# Side-chain swaps in an antibody Fv designed against RecO

The target was the bacterial DNA repair protein RecO.

Target sequence: MKYQKLIGIIINRHVVKETDRFLTIYTLEEGKISVYARGVRSVKSKRGSQLDLFSHVRFELFEKNDRRTLTSVELIDGHHNSKTTLPNISRLFQIGELVDVLTAWHDPHPEVYDLLSAALANLSRFETPEYLYRFKKKLLDILGFGLPVIPSGIEGSQAIDDYIDTLVSRPLRAKINL

Starting heavy chain (HC) and light chain (LC), each numbered sequentially: VH: EVQLQQSGPVLVKPGASVKISCKASGYSFTSSAMHWVRQSNGKSLEWIGRIVPRSGETSYKHNFKDKASLTVDKSSSTAYMELHSLTSEDSAVYYCARSPLGYWGQGTTLTVSS VL: QAVVTQESALTTSPGETVTLTCRSSTGAITDTNSPNWVQEKPDHLFTGLIAGTSIKMPGVPARFSGSLIGDKAALTITGAQTEDEAIYFCALRYRRHLVFGGGTKLTVL

Predicted structure:
Amino acid sequence: MKYQKLIGIIINRHVVKETDRFLTIYTLEEGKISVYARGVRSVKSKRGSQLDLFSHVRFELFEKNDRRTLTSVELIDGHHNSKTTLPNISRLFQIGELVDVLTAWHDPHPEVYDLLSAALANLSRFETPEYLYRFKKKLLDILGFGLPVIPSGIEGSQAIDDYIDTLVSRPLRAKINL
Amino acid sequence: EVQLQQSGPVLVKPGASVKISCKASGYSFTSSAMHWVRQSNGKSLEWIGRIVPRSGETSYKHNFKDKASLTVDKSSSTAYMELHSLTSEDSAVYYCARSPLGYWGQGTTLTVSS
Amino acid sequence: QAVVTQESALTTSPGETVTLTCRSSTGAITDTNSPNWVQEKPDHLFTGLIAGTSIKMPGVPARFSGSLIGDKAALTITGAQTEDEAIYFCALRYRRHLVFGGGTKLTVL
């Protein structure tokens, strides 16, 4: 099969040539995949605005010579409500980085897709630190990485961030590469 | 705590089929793919395939495509591998492993003998 | 078809740092290969150590770390201990399927 339809959320992007990108998309069907998108940075591109970071999309791929190239896209939700404040933008980047770093490529976790989709859709309604903490806990549980024991007198959000740092063997950083 | 409990050892004749079970506990069974791997001659590991329990979608190594059939029973949190048309070359220890390969079953020894 | 190559054997001493490597016949290993490291101890006891390039599984001692070094995936044991004597397998992902290396037998003397 050379053509395939998938649904997913764009969690990272990488510039290629002047007008192209590799998109990192967390999909329901195949987990985290890399997709080549031609001409999406061109001012003439209709697709460019549909493929913004954290867009929820239905899309079609064509596979040739082990390269998967985007052939069509339908925007389901751009999550524009979650992109209106600096705190929410920061939380979006943290969520995207966590999913990207903690998941393997081509390893479907449908409950990660469900969690990511729900988190992005509801981020603007729940503007508290507790929301991101709950996201991290659920993500770790789904992936089988366990949950930390929270020491007395330590905030849960600090304890979970310290635990994640032990898992990745390096500090996490939100990266803004648009 | 994640546990994968496999069915016991099996001795069968060439040409038979066998079904090996892997019962999962300690996590949401539908949250992760289940891999099947065999170890022959006590050394090499060979990936057989994997199944996504939520959808039933499977992927196989090419040489196992007609040898193995992967299924799940979501209600009992159990994955199954059926092996077909067995020969003595299929004698090995067979493992289930939860993606991302952090948690492994105890293994099921399959002996195919005339 | 992809072939994954590991050192067949390595010897180290308690307290020393040792690095095991994993190479792909298809080219440089990247994060898209999601390298896994798995430990086999006697009586077929398999334990996952590293998920993806560097993600440690729960309960894995701090002395174990995963990385990419040059074109290879690497498992580093900083301050090896006698109980680390085992066989270590690398598994690389190629799209939807995995390929295991031949395993490295680590001896700690």

All structures and binding effects described here were inferred by computation, not observed in experiments.

## Contacts around target W105, E111 and I142

For this binder, swapping S to M at LC position 34 and A to T at LC position 51 was predicted to hinder binding severely. In the starting design, which served as the reference, LC S34 lay against target A104 and hydrogen-bonded to the W105 backbone, while LC A51 touched target F145. The larger side chains may have crowded these sites, but the variant could not be placed reliably.

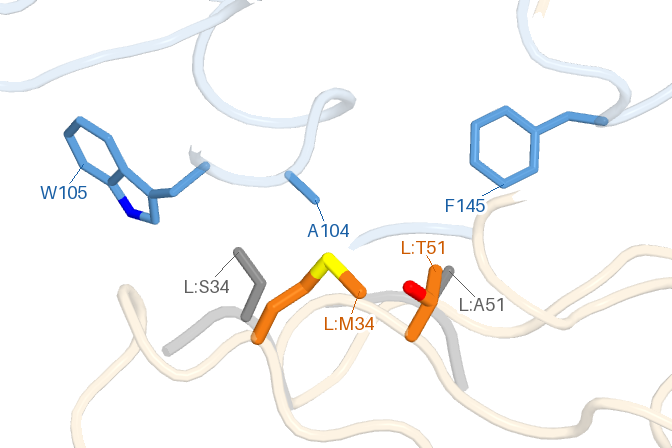
S to M at LC 34 and A to T at LC 51, with old side chains gray, new ones orange and target A104, W105 and F145 blue. Throughout, dashed lines are the polar contacts of just the one model drawn; the text follows the consensus of the predictions, so the two can differ.

In our computational screen, S to D at HC position 28 with D to A at LC position 31 was predicted to weaken binding greatly. HC S28 had hydrogen-bonded to target E111, and the LC D31 backbone to target W105. No dependable complex emerged, though repulsion between the new aspartate and target E111 was a plausible contributor.

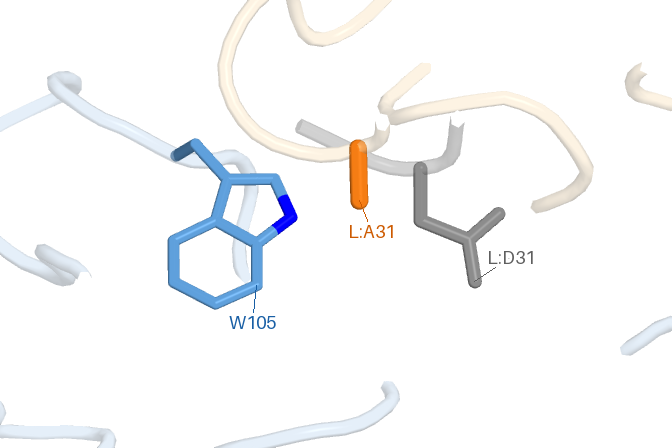
D to A at LC 31, beside target W105.

In the variant with R to H at HC position 98 and R to Y at LC position 95, the modelled interaction was much weakened. HC R98 had hydrogen-bonded to the target I142 backbone, which a shorter histidine might not reach, and LC R95 had formed a salt bridge with target E63. The variant's placement was too uncertain to reveal new contacts.

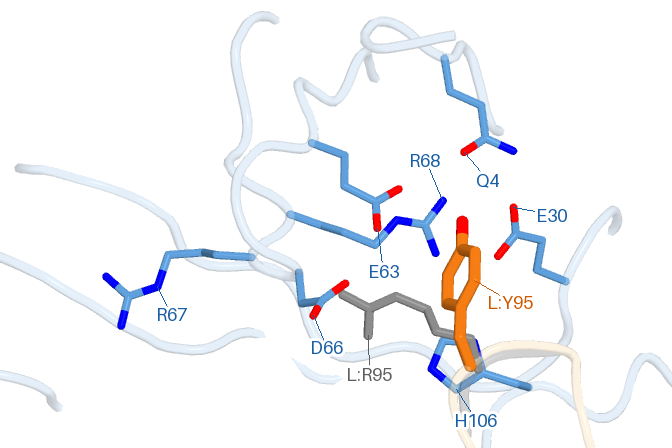
R to Y at LC 95, overlaid on the reference pose near target E30, E63, R68 and H106.

The model suggested that T to K at HC position 30 with R to N at LC position 93 left affinity lower than before. HC T30 had hydrogen-bonded to target E111, and LC R93 to the backbone of target W105 and H106. Both replacements only grazed the target, and new backbone hydrogen bonds elsewhere apparently did not compensate.

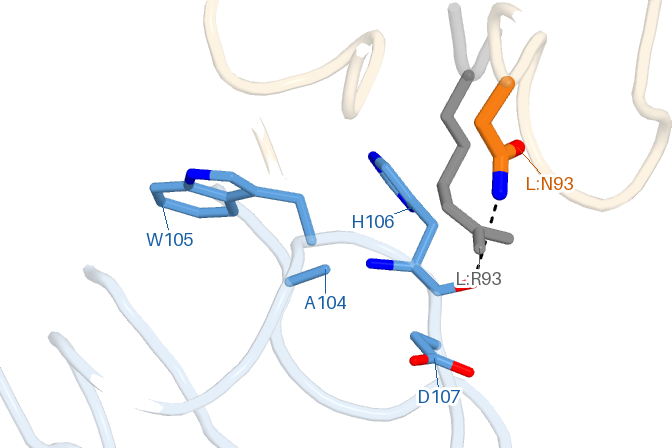
R to N at LC 93, beside target A104 through D107.

Swapping S to G at HC position 32 and R to L at HC position 98 was predicted to hinder binding severely. HC S32 had made only marginal contact, whereas HC R98 had donated a hydrogen bond that a leucine side chain cannot supply. That loss may have mattered, but no reliable structure was available to check.

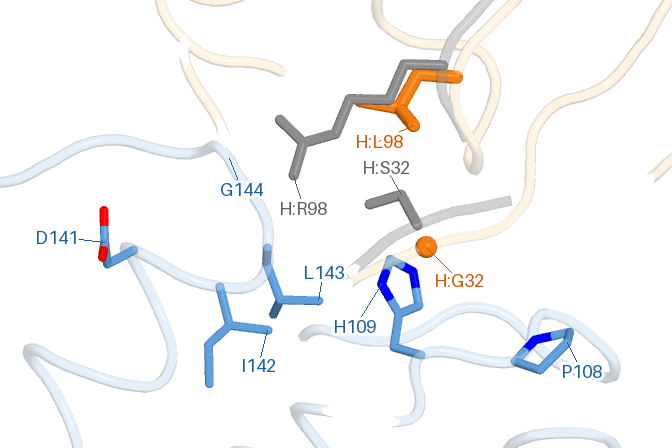
S to G at HC 32 and R to L at HC 98, near target H109, I142 and G144.

## The light-chain loops

In our screen, T to S at LC position 32 with R to S at LC position 95 was predicted to weaken binding. LC S32 still rested on target W105, as the threonine had. LC S95, however, gave up the salt bridge to target E63, a hydrogen bond to the D66 backbone and packing against R68 and H106, making it the likelier cause.

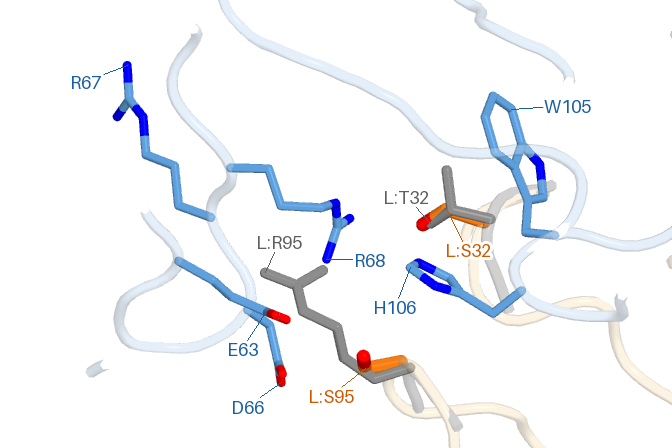
R to S at LC 95 and T to S at LC 32, with target E63, R68, W105 and H106.

With R to L at HC position 98 and S to T at LC position 34, the computed interaction was greatly weakened. Both original side chains had hydrogen-bonded to the target backbone, and the variant found no credible binding arrangement. Threonine retains a hydroxyl, but its extra methyl may have fitted poorly beside target A104; the leucine could equally have been responsible.

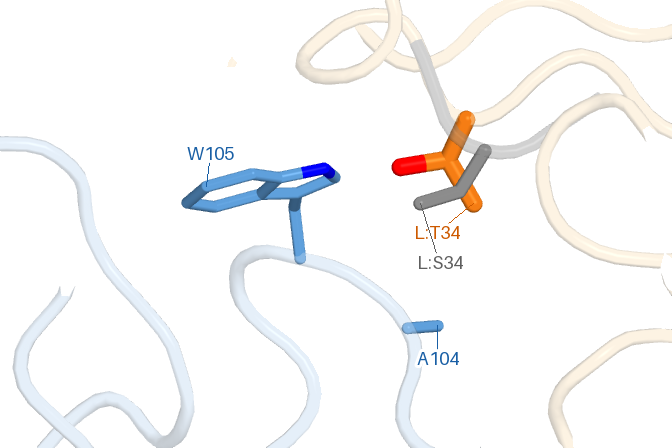
S to T at LC 34, beside target A104 and W105.

The model suggested that R to K at LC position 93 with R to Y at LC position 95 lowered affinity. LC K93 kept the backbone hydrogen bonds to target W105 and H106 but no longer lay against D107. LC Y95 hydrogen-bonded to target E30 and E63 in place of the salt bridge and the D66 bond. Preserving polar contacts at both sites was seemingly not enough.

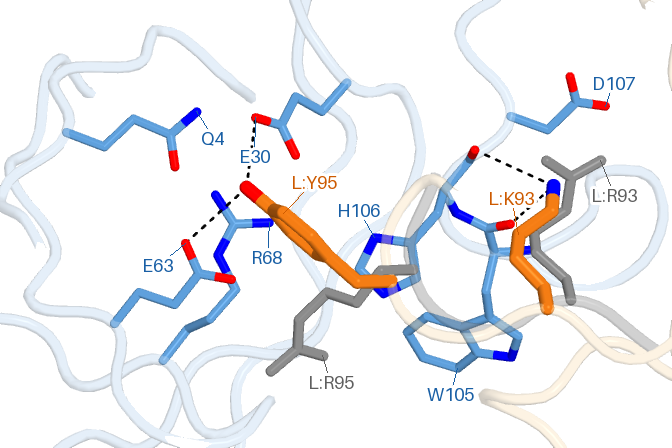
R to Y at LC 95 and R to K at LC 93, with target E30, E63, H106 and D107.

For this binder, S to T at LC position 54 with R to H at LC position 95 was expected to hinder binding. LC T54 turned a glancing contact with target S169 into packing and a hydrogen bond from its own backbone. LC H95 reduced the salt bridge with target E63 to a hydrogen bond, and LC R93 lost its packing against target H106. These losses may have outweighed the gain.

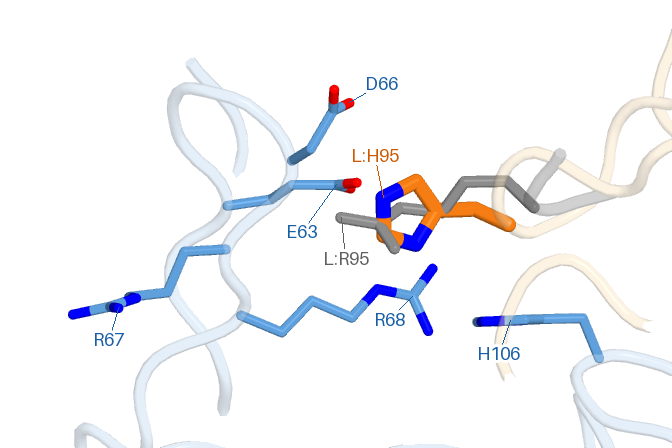
R to H at LC 95, near target E63, D66, R68 and H106.

## CDR-H2, CDR-H1 and the surface near target S169

In our screen, R to Y at HC position 54 with S to R at HC position 55 was predicted to strengthen binding, and this variant became the reference. HC Y54 gave up a salt bridge with target D114 but kept contact with P110 and added L28. HC R55 brushed target L28 and E29, where the serine had made no lasting contact. An aromatic ring plausibly suited this leucine and proline surface, although neither swap was tested alone.

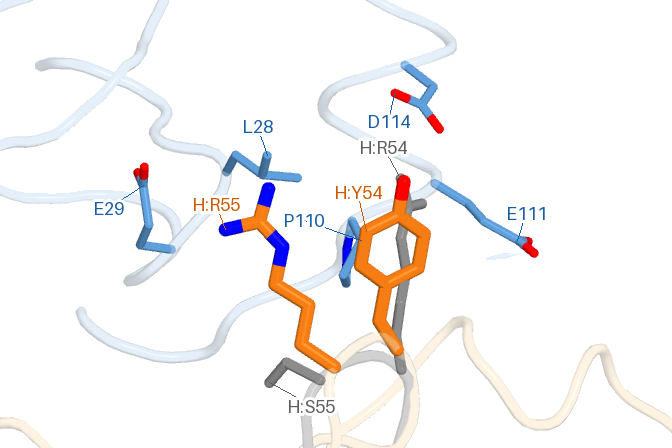
R to Y at HC 54 and S to R at HC 55, with target L28, E29, P110 and D114.

In the variant with V to N at HC position 52 and S to I at LC position 34, the predicted interaction was far weaker. HC V52 had rested on target P108, and LC S34 had bonded to the target W105 backbone. No trustworthy structure resulted, but the swaps put a polar group at a nonpolar contact and removed a hydrogen-bonding hydroxyl, either of which could have been costly.

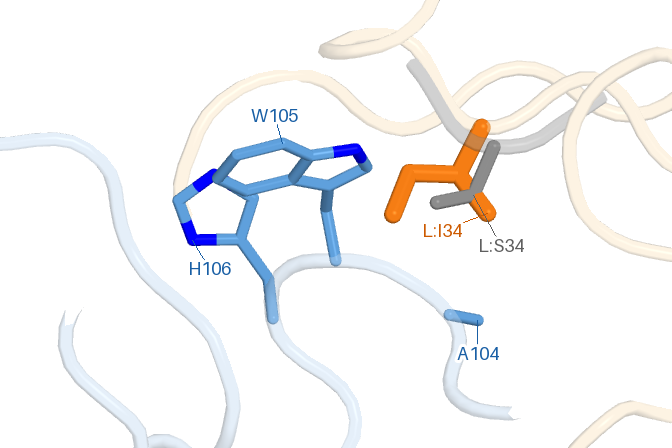
S to I at LC 34, overlaid on the reference pose beside target A104, W105 and H106.

The model suggested that S to R at HC position 28 with S to N at LC position 54 left affinity higher than before, and both swaps were carried forward. HC R28 exchanged a hydrogen bond to target E111 for a salt bridge with D141 and packing against I142. LC N54 settled against target S169, previously only grazed, and formed backbone hydrogen bonds with it. Either site could have supplied the gain.

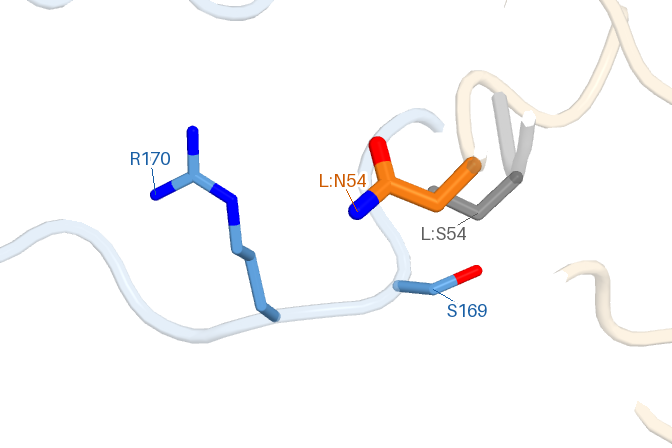
S to N at LC 54, beside target S169 and R170.

Swapping Y to R at HC position 54 and P to V at LC position 58 was predicted to hinder binding severely. HC R54 regained its salt bridge with target D114, while LC V58 kept the proline's contact with target F145 but lost L167. HC S31 and HC R50 also lost hydrogen bonds. The restored charge pair apparently counted for less than what was given up.

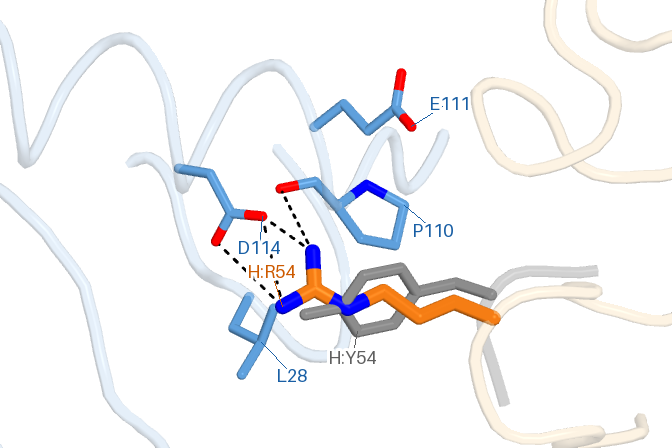
Y to R at HC 54, with target L28, P110, E111 and D114.

In our screen, V to A at HC position 52 with T to P at LC position 32 was predicted to weaken binding greatly. LC P32 maintained contact with target W105, but HC A52 no longer reached target P108 and P110. Other contacts lapsed too, including the salt bridge from LC R96 to target E30. Alanine was probably too small to cover the target prolines.

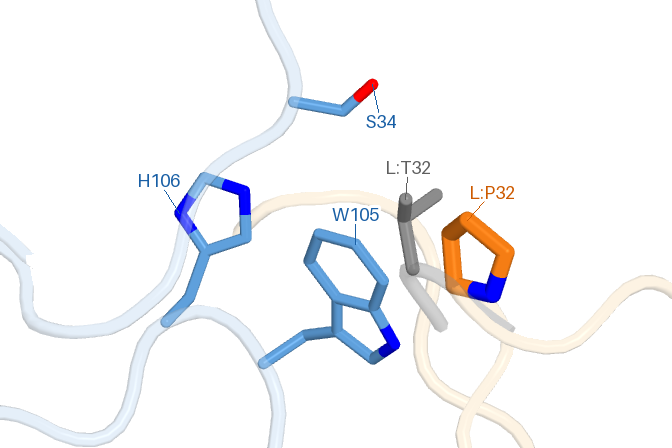
T to P at LC 32, near target S34, W105 and H106.

## Contacts around target D107, H109 and E63

In the variant with P to K at HC position 100 and R to T at LC position 95, the modelled interaction was strengthened, making it the new reference. HC P100 had scarcely met target D107, whereas the lysine formed a salt bridge with it, hydrogen-bonded to target H109 and lay against F145. LC T95 traded salt bridges with target E30 and E63 for a hydrogen bond to E63, but also removed a positive charge beside target R68. Because earlier variants altered at LC 95 had all fared worse, the lysine was the likelier source of the gain.

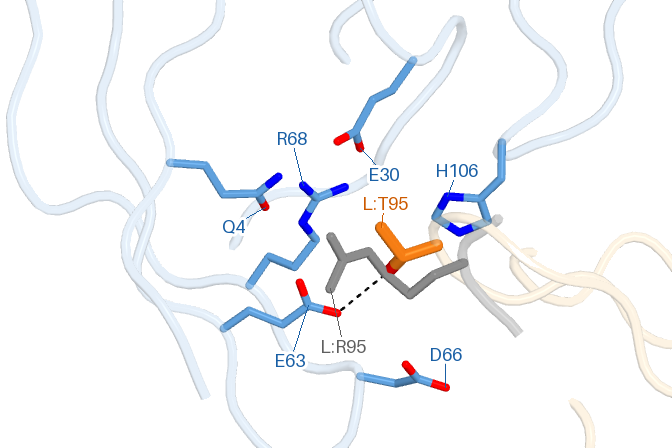
R to T at LC 95, with target E30, E63, R68 and H106.

The model suggested that S to R at HC position 32 with K to S at LC position 56 left affinity far lower than before. HC S32 had sat at the edge of target H109, I142 and L143, where arginine may have lacked room. LC K56 had bonded to target L167 backbone to backbone, which serine could in principle also do. Without a reliable complex, the cause remained unresolved.

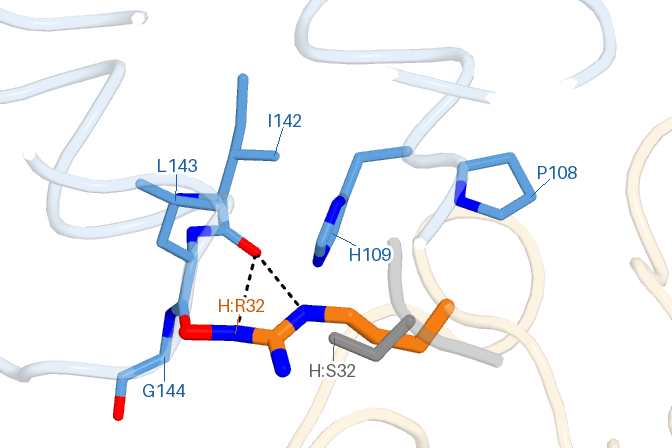
S to R at HC 32, near target H109, I142 and L143.

## The whole interface

The best design carried R28, Y54, R55 and K100 on HC, with N54 and T95 on LC, and was predicted to bind far better than the starting design through a confidently modelled interface.

Its sequence: VH: EVQLQQSGPVLVKPGASVKISCKASGYRFTSSAMHWVRQSNGKSLEWIGRIVPYRGETSYKHNFKDKASLTVDKSSSTAYMELHSLTSEDSAVYYCARSKLGYWGQGTTLTVSS VL: QAVVTQESALTTSPGETVTLTCRSSTGAITDTNSPNWVQEKPDHLFTGLIAGTNIKMPGVPARFSGSLIGDKAALTITGAQTEDEAIYFCALRYTRHLVFGGGTKLTVL

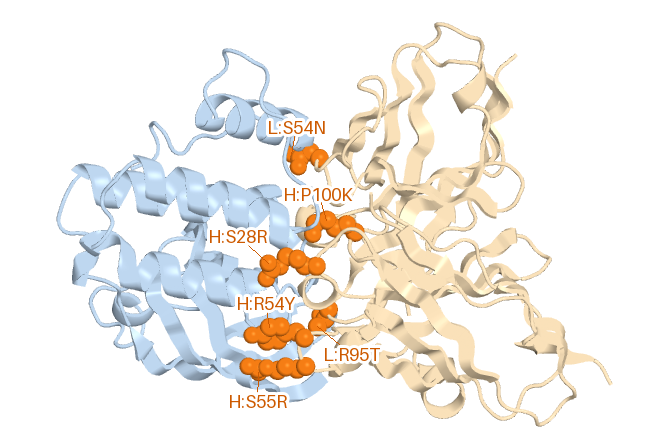
The final complex, with the target pale blue, the binder pale orange and side chains that differ from the start as orange spheres.

The predictions favored long, positive side chains facing the target's acidic residues: HC R28 at E111 and D141, HC K100 at D107, and LC R96 at E30 and E63. At target P108 and P110 they favored nonpolar cover from HC V52 and HC Y54, whose hydroxyl also reached target D114 in the best design. LC I55, M57 and P58 provided similar cover for target F145, and LC T32 rested on target W105.

Hydrogen bonds to the target backbone completed the favored interface, from a small LC S34 to W105, a long HC R98 to G144, and the LC N54 and K56 main chain to S169 and L167. LC 95 tolerated a neutral threonine bonded to target E63, at least alongside HC K100.

Because swaps always came in pairs, preferences at single positions remained inferences. Within that limit, the predictions argued against enlarging LC S34 or HC S32, replacing HC R98 or LC R93, making HC V52 smaller or polar, and placing an acid at HC 28.